# Changes to a nanobody designed against a tyrosine-type recombinase/integrase

The target was a tyrosine-type recombinase/integrase from Enterobacterales.

Target sequence: MGNAMVALKTAGEVKAVSAELAKNKKTNLFRCLWAMQFESALRFGDAVKLTWVQFAEGKTHLSIKQEKTGKLHKVAITPAMRFIVQARREEAADRPCFGEYIFSLSDLRSKGQPVSHNAVLTEYGKCGRRAGFQDVGSHTPRKS

Starting nanobody, numbered sequentially: EVQLVESGGGLVQAGGSLRLSCVASGIDDSDGVTAWYRQPPGNERDWVATIYRSSTQYADSVKGRFTVSRDNAKNTLYLQMNSLEPEDTATYYCWDLFLIIWGQGTLVTVSS

Co-folded model of the target and the binder:
């Protein structure tokens, strides 16, 4: 039986998984990605490929070519998103493979590429099980 | 159990000051992105101020009157509110971006 991706259903489930993600002291990448997906409503495939240039000073919107549909989608940049990006920059800037992607581990293994789908599934799944939920995947926590 | 608990609200005359507190429990929140929001009676929730480490940002309506700060030893977020005006009347909530949680709120009423 392979891992199944499960959308979280309630604010309580999102809160519990968020608390487990926050316990990772080796990297803030996963809690930041989780928060970005929640704040932006972007799918994992689009959120994971966000770049520093997209958040340059003065930008008010992201222009995203959606991975599944190919259509251009505009997302307003919120103050919360800018703080997520700042938290990522403070961790990533001193790593050996700092590159163009916000959500890269920026270590020699990643080579500056976005964190892999499998790495995210593993971490979200682990934190989900610690919080009492099975099959937590890379799908966005939902605003509600 | 991770929780945010606000306190310090009350009735104050215009021109007065209050300090609100938001205590995080169940997790060390020193690297969190935390914010104050407020909801005036009958209106939607409005952003007030955010702090992350030494970086702060404020809504235009409160700049120069409100100061957000954090005491990491106490795991506590503060909002110092000076020169209060009747339009500052609202329920004030703290919010943690990474934990994706709200506090229960504390009511501030500013009378003329």
């Amino acid at each position: 039986m392979g891992n199944a991706m499960v959308a979280l259903k309630t604010a309580g489930e999102v809160k519990a998984v968020s608390a487990e993600l926050a316990k990772n002291k080796k990297t803030n990448l996963f809690r930041c990605l989780w928060a970005m997906q929640f704040e932006s409503a972007l799918r994992f495939g689009d959120a994971v490929k966000l770049t520093w240039v997209q958040f340059a000073e003065g930008k008010t919107h992201l222009s995203i070519k959606q991975e599944k549909t190919g259509k251009l989608h505009k997302v307003a940049i919120t103050p919360a998103m800018r703080f997520i990006v700042q938290a990522r920059r403070e961790e990533a800037a001193d790593r050996p493979c700092f590159g163009e992607y916000i959500f890269s581990l920026s270590d020699l293994r990643s080579k500056g590429q976005p964190v892999s789908h499998n790495a995210v599934l593993t971490e979200y799944g682990k934190c989900g099980r610690r919080a009492g939920f099975q099959d937590v995947g890379s799908h966005t926590p939902r605003k509600s | 159990e991770v929780q945010l608990v606000e306190s310090g609200g009350g009735l104050v005359q215009a021109g007065g000051s209050l300090r609100l507190s938001c205590v995080a429990s169940g997790i060390d929140d020193s690297d969190g992105v935390t914010a104050w929001y407020r909801q005036p009676p009958g209106n939607e929730r409005d952003w007030v101020a955010t702090i992350y480490r030494s970086s702060t940002q404020y809504a235009d309506s409160v700049k120069g009157r409100f100061t957000v700060s954090r005491d990491n030893a106490k795991n506590t977020l503060y909002l110092q509110m000076n020169s209060l005006e009747p339009e500052d009347t609202a329920t004030y909530y703290c919010w943690d971006l990474f934990l994706i949680i709200w506090g229960q709120g504390t009511l501030v009423t500013v009378s003329s």

All structures and binding effects described here were inferred by computation rather than observed.

## CDR3 and the start of CDR1

Step 1, F98Y, added a hydroxyl to a CDR3 ring that lay against target R31, C32, A35 and A87. The predicted binding call was a large loss. Y98 could not be placed reliably, but the site may have been poorly suited to a polar ring tip.

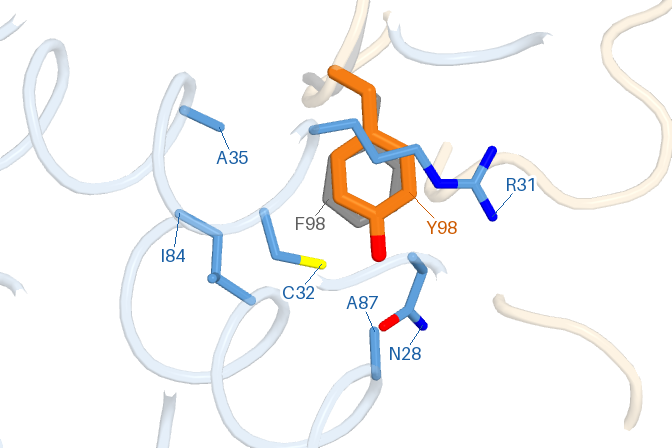
F98Y (old side chain gray, new orange) with target N28, R31, C32, A35, I84 and A87 (blue). Each close-up shows one of several predicted models, with close polar atoms joined by dashes; the description keeps to bonds found in a majority of the models.

Step 2, F98W, enlarged the ring facing the same target residues. With it in place, the modelled binder fell far short of the baseline. Its position was uncertain, though a site closely fitted to phenylalanine might not admit an indole.

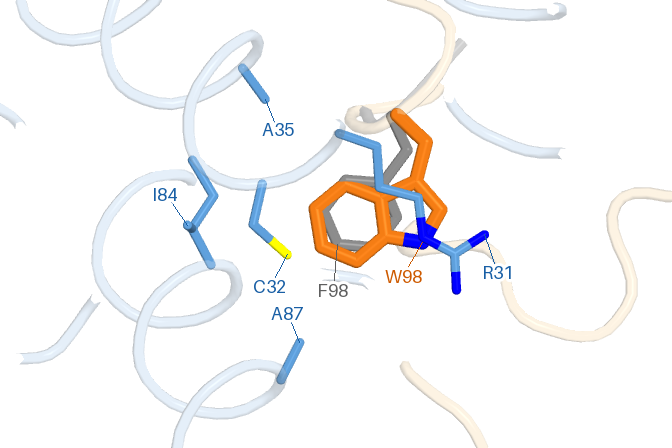
F98W with target R31, C32, A35 and A87.

Step 3, I27F, changed a CDR1 residue that only grazed target A19 and A22. For this variant, predicted affinity declined. No dependable geometry emerged to explain why.

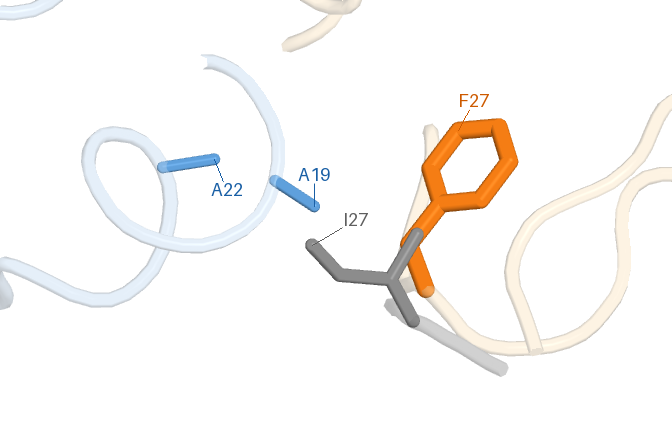
I27F with target A19 and A22.

Step 4, L99F, replaced the CDR3 leucine resting on target A19. The variant showed much poorer computed binding. The new contacts were unresolved; a rigid ring may have fitted this helix face less well than leucine.

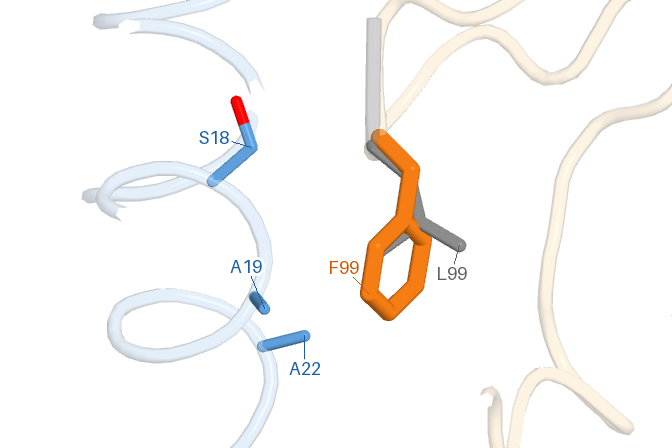
L99F with target S18, A19 and A22.

Step 5, L99S, put a small polar residue at the same contact with target A19. Expected affinity stood far below the baseline's. Serine had no reliable placement either, but the two results suggested that both leucine's shape and its hydrophobicity mattered. The starting design remained the baseline.

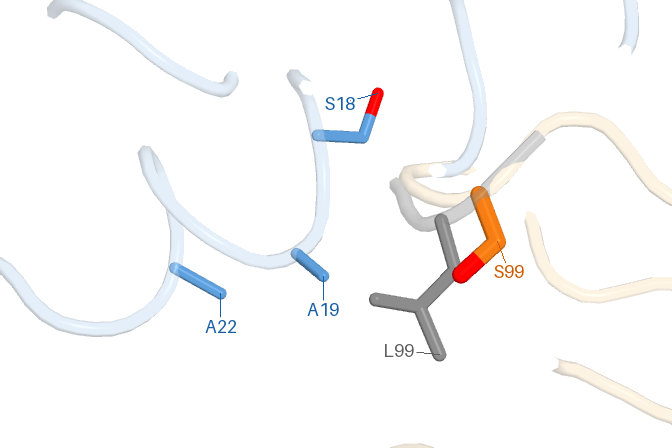
L99S with target S18, A19 and A22.

## CDR2 at target F83

Step 6, Q57E, turned an amide lying against target F83 into a carboxylate. The predicted call was a gain, and Q57E entered the baseline. E57 still touched F83, so that contact did not explain the gain, although the charge may have suited nearby target R82.

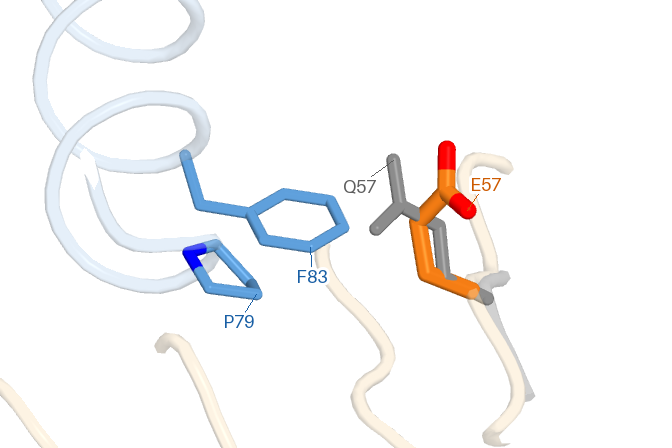
Q57E with target P79 and F83.

## CDR3 across the target helices

Step 7 applied F98Y to the new baseline, in which F98 met target R31, C32 and A35. The modelled binder appeared to underperform that baseline by a wide margin. Tyrosine again lacked a trustworthy placement, and Q57E had seemingly made its hydroxyl no easier to accommodate.

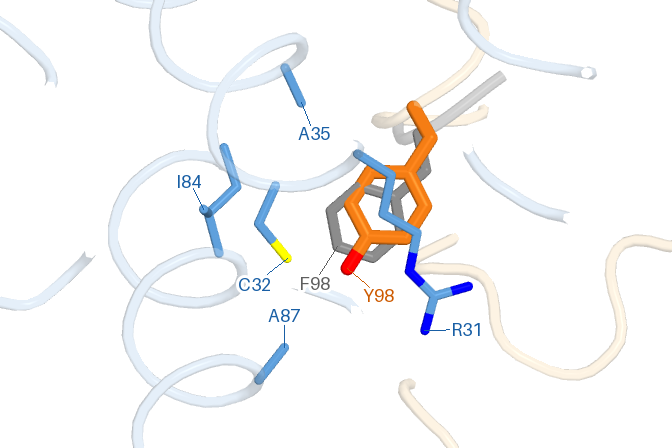
F98Y with target R31, C32, A35 and A87.

Step 8 repeated L99F, with the leucine still against target A19. Predicted affinity declined steeply. The ring's contacts could not be assigned, but the result again pointed to a shape preference.

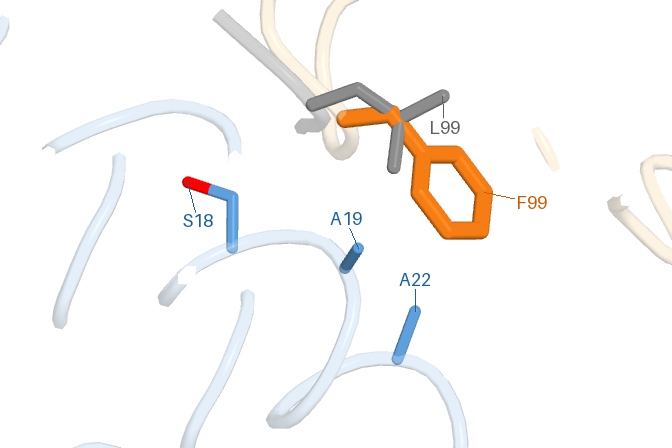
L99F beside target S18, A19 and A22.

Step 9, L97M, altered a side chain touching target A80 and I84. The variant showed poorer computed binding. Methionine kept both contacts and also reached target F83, so wider contact was not enough. Its longer, more flexible chain may have been costly to fit and immobilize.

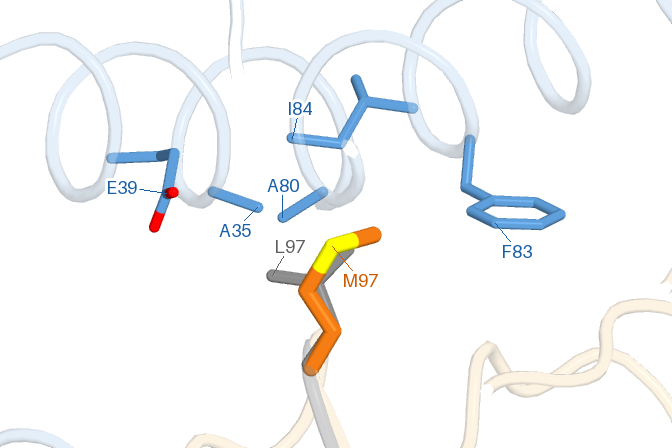
L97M with target A80, F83 and I84.

Step 10, F98L, removed the aromatic ring from target R31, C32 and A35. Expected affinity afterward stood far below that of the baseline. Leucine's placement was uncertain, but hydrophobicity alone seemed unable to replace phenylalanine's size and flat face.

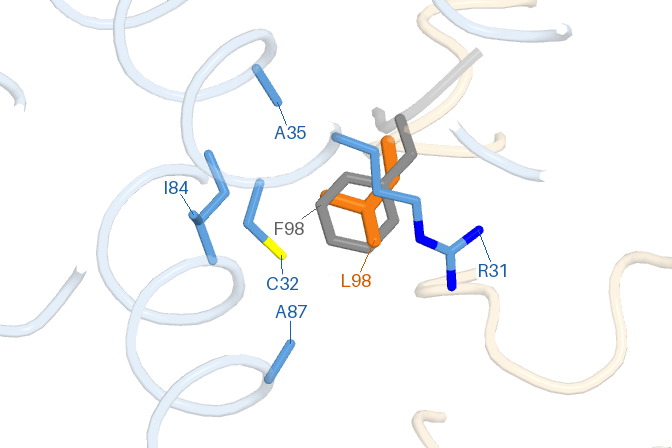
F98L with target R31, C32, A35 and A87.

## CDR1 and CDR2 along the target's F83 helix

Step 11, E57I, exchanged the carboxylate beside target F83 for a branched hydrocarbon. The computed binding call was a loss, and E57 stayed. Isoleucine still met F83, and binder E1 gained a salt bridge to target K15. Since glutamine and isoleucine both trailed glutamate, negative charge was probably the useful property.

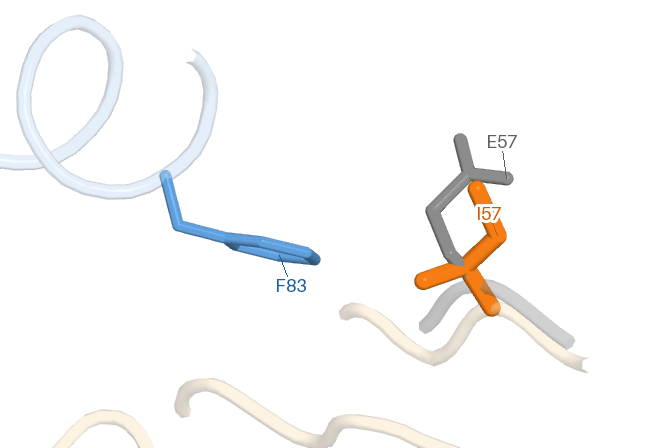
E57I with target F83.

Step 12, V33I, added one carbon to a CDR1 residue touching target F83. With it in place, the binder was predicted to outbind the baseline, which became V33I/Q57E. I33 reached both F83 and I84 of the target, probably filling spare hydrophobic space while keeping valine's β-branched shape.

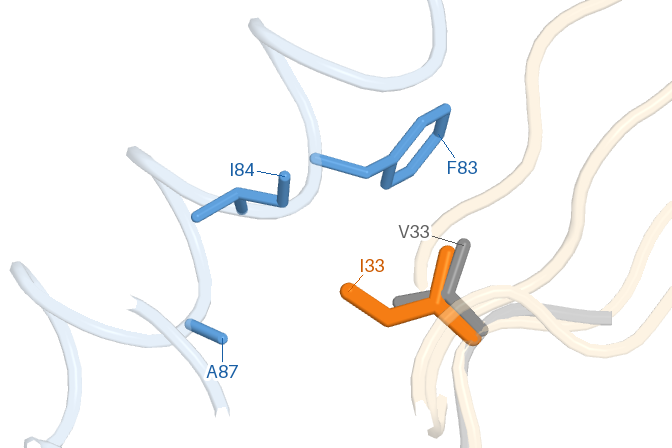
V33I with target F83, I84 and A87.

Step 13, R53W, replaced the CDR2 arginine that formed a salt bridge with target E90. Predicted affinity fell sharply. Tryptophan lay against target F83 and Q86, and the nanobody shifted. Binder I33 and T50 lost target F83, and binder Y52 lost target A87. In exchange, binder V2 met target A19, binder T34 met target F83, and binder D31 formed a salt bridge with target R31. These apparently could not make up for the lost ion pair and packing.

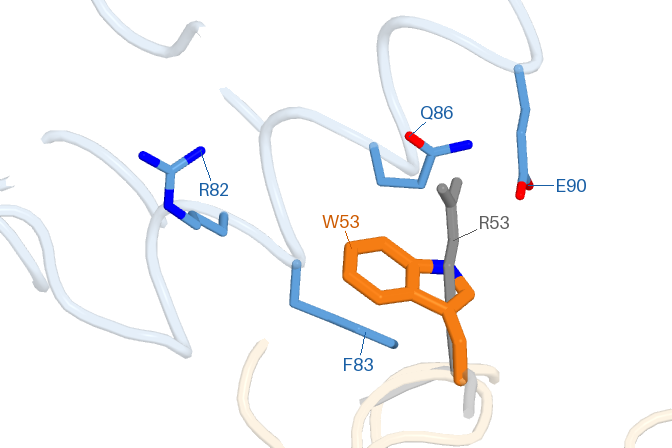
R53W with target R82, F83, Q86 and E90, the old binder overlaid on the new pose.

## CDR3 around target A35 and I84

Step 14 introduced F98Y into V33I/Q57E, where F98 contacted target R31, C32 and A35. The variant showed far poorer modelled binding. This time tyrosine could be placed, retaining R31 and C32 but losing A35. The hydroxyl may have kept the ring from seating fully.

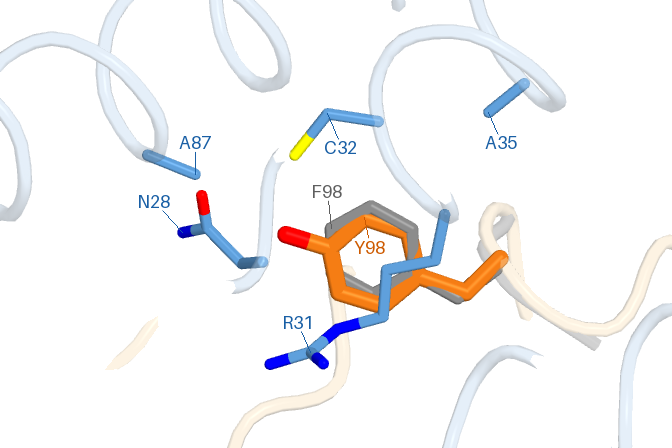
F98Y with target N28, R31, C32, A35 and A87.

Step 15, L97V, shortened the side chain against target A80 and I84. Predicted affinity stood far above the baseline's, and the change was carried forward. Valine preserved both contacts, while binder I100 gained one with target W34. A compact residue may have let CDR3 settle closer, which would also fit the loss with methionine.

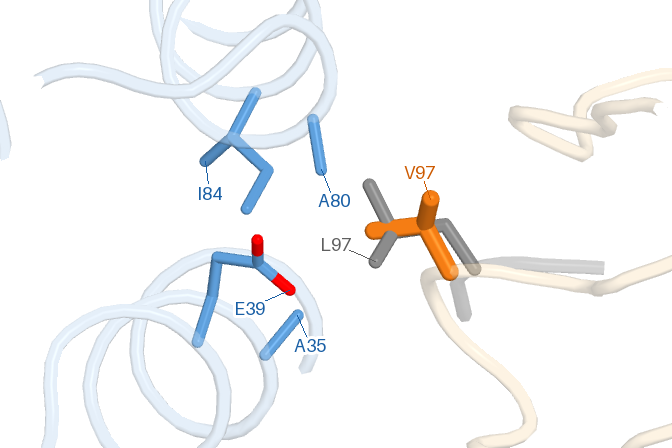
L97V with target A35, E39, A80 and I84.

## CDR2 at target E90

Step 16, R53P, substituted proline for the arginine paired with target E90. The predicted call against V33I/Q57E/L97V was a large loss. Proline scarcely reached E90, and the nanobody moved. Binder D29 and D31 gained salt bridges to target R31 and K25, respectively, and binder I33 traded target I84 for A87. Binder V2 lost its backbone hydrogen bond to target K15, and binder W47 left target P79. Proline may have constrained the loop, but the shifts after both replacements suggested that the E90 salt bridge helped orient the nanobody.

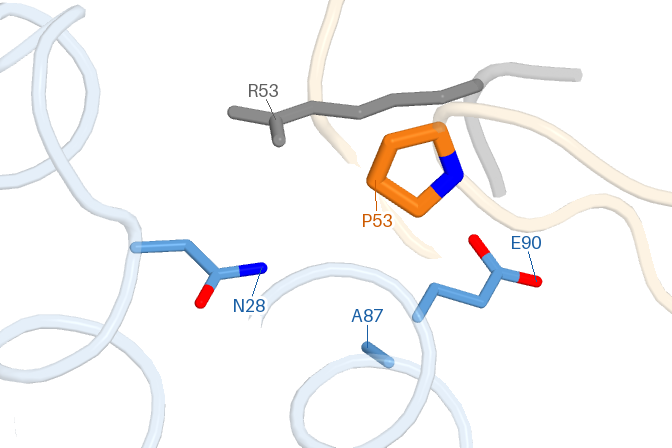
R53P with target N28, A87 and E90, the old binder overlaid on the new pose.

## The whole interface

The best design was V33I/Q57E/L97V. It was predicted to bind far better than the starting nanobody, and its interface was modelled with confidence.

Final sequence: EVQLVESGGGLVQAGGSLRLSCVASGIDDSDGITAWYRQPPGNERDWVATIYRSSTEYADSVKGRFTVSRDNAKNTLYLQMNSLEPEDTATYYCWDVFLIIWGQGTLVTVSS

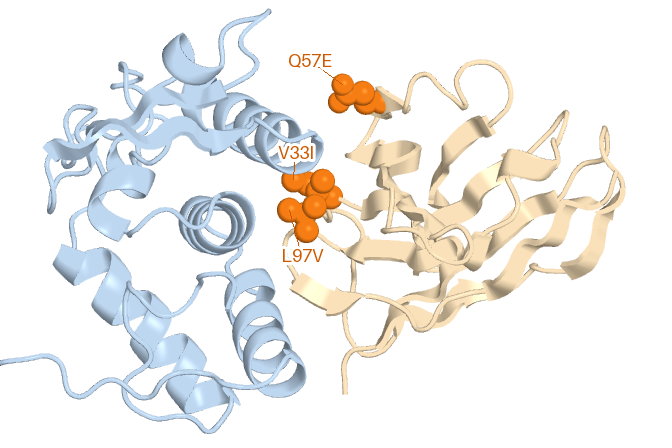
The final complex, with the target pale blue, the binder pale orange and the V33I/Q57E/L97V side chains as orange spheres.

The predictions favored closely sized hydrophobic side chains against the target's helices. In CDR3, these were a compact V97 on target A80 and I84, F98 on target R31 and C32, and L99 on target A19. In CDR1, the slightly enlarged I33 spanned target F83 and I84. Other contacts were never varied, including binder I100 on target V14, W34 and F38, binder T50 and Y52 on target F83, and the hydrogen bond from binder S55 to target Q86.

Beside this packing, the predictions favored complementary charges in CDR2: a basic R53 facing target E90, and an acidic E57, which formed a salt bridge with target R82 in the final model. They disfavored tyrosine, tryptophan or leucine at binder position 98, phenylalanine or serine at 99, and tryptophan or proline at 53 most strongly, followed by methionine at 97, isoleucine at 57 and phenylalanine at 27.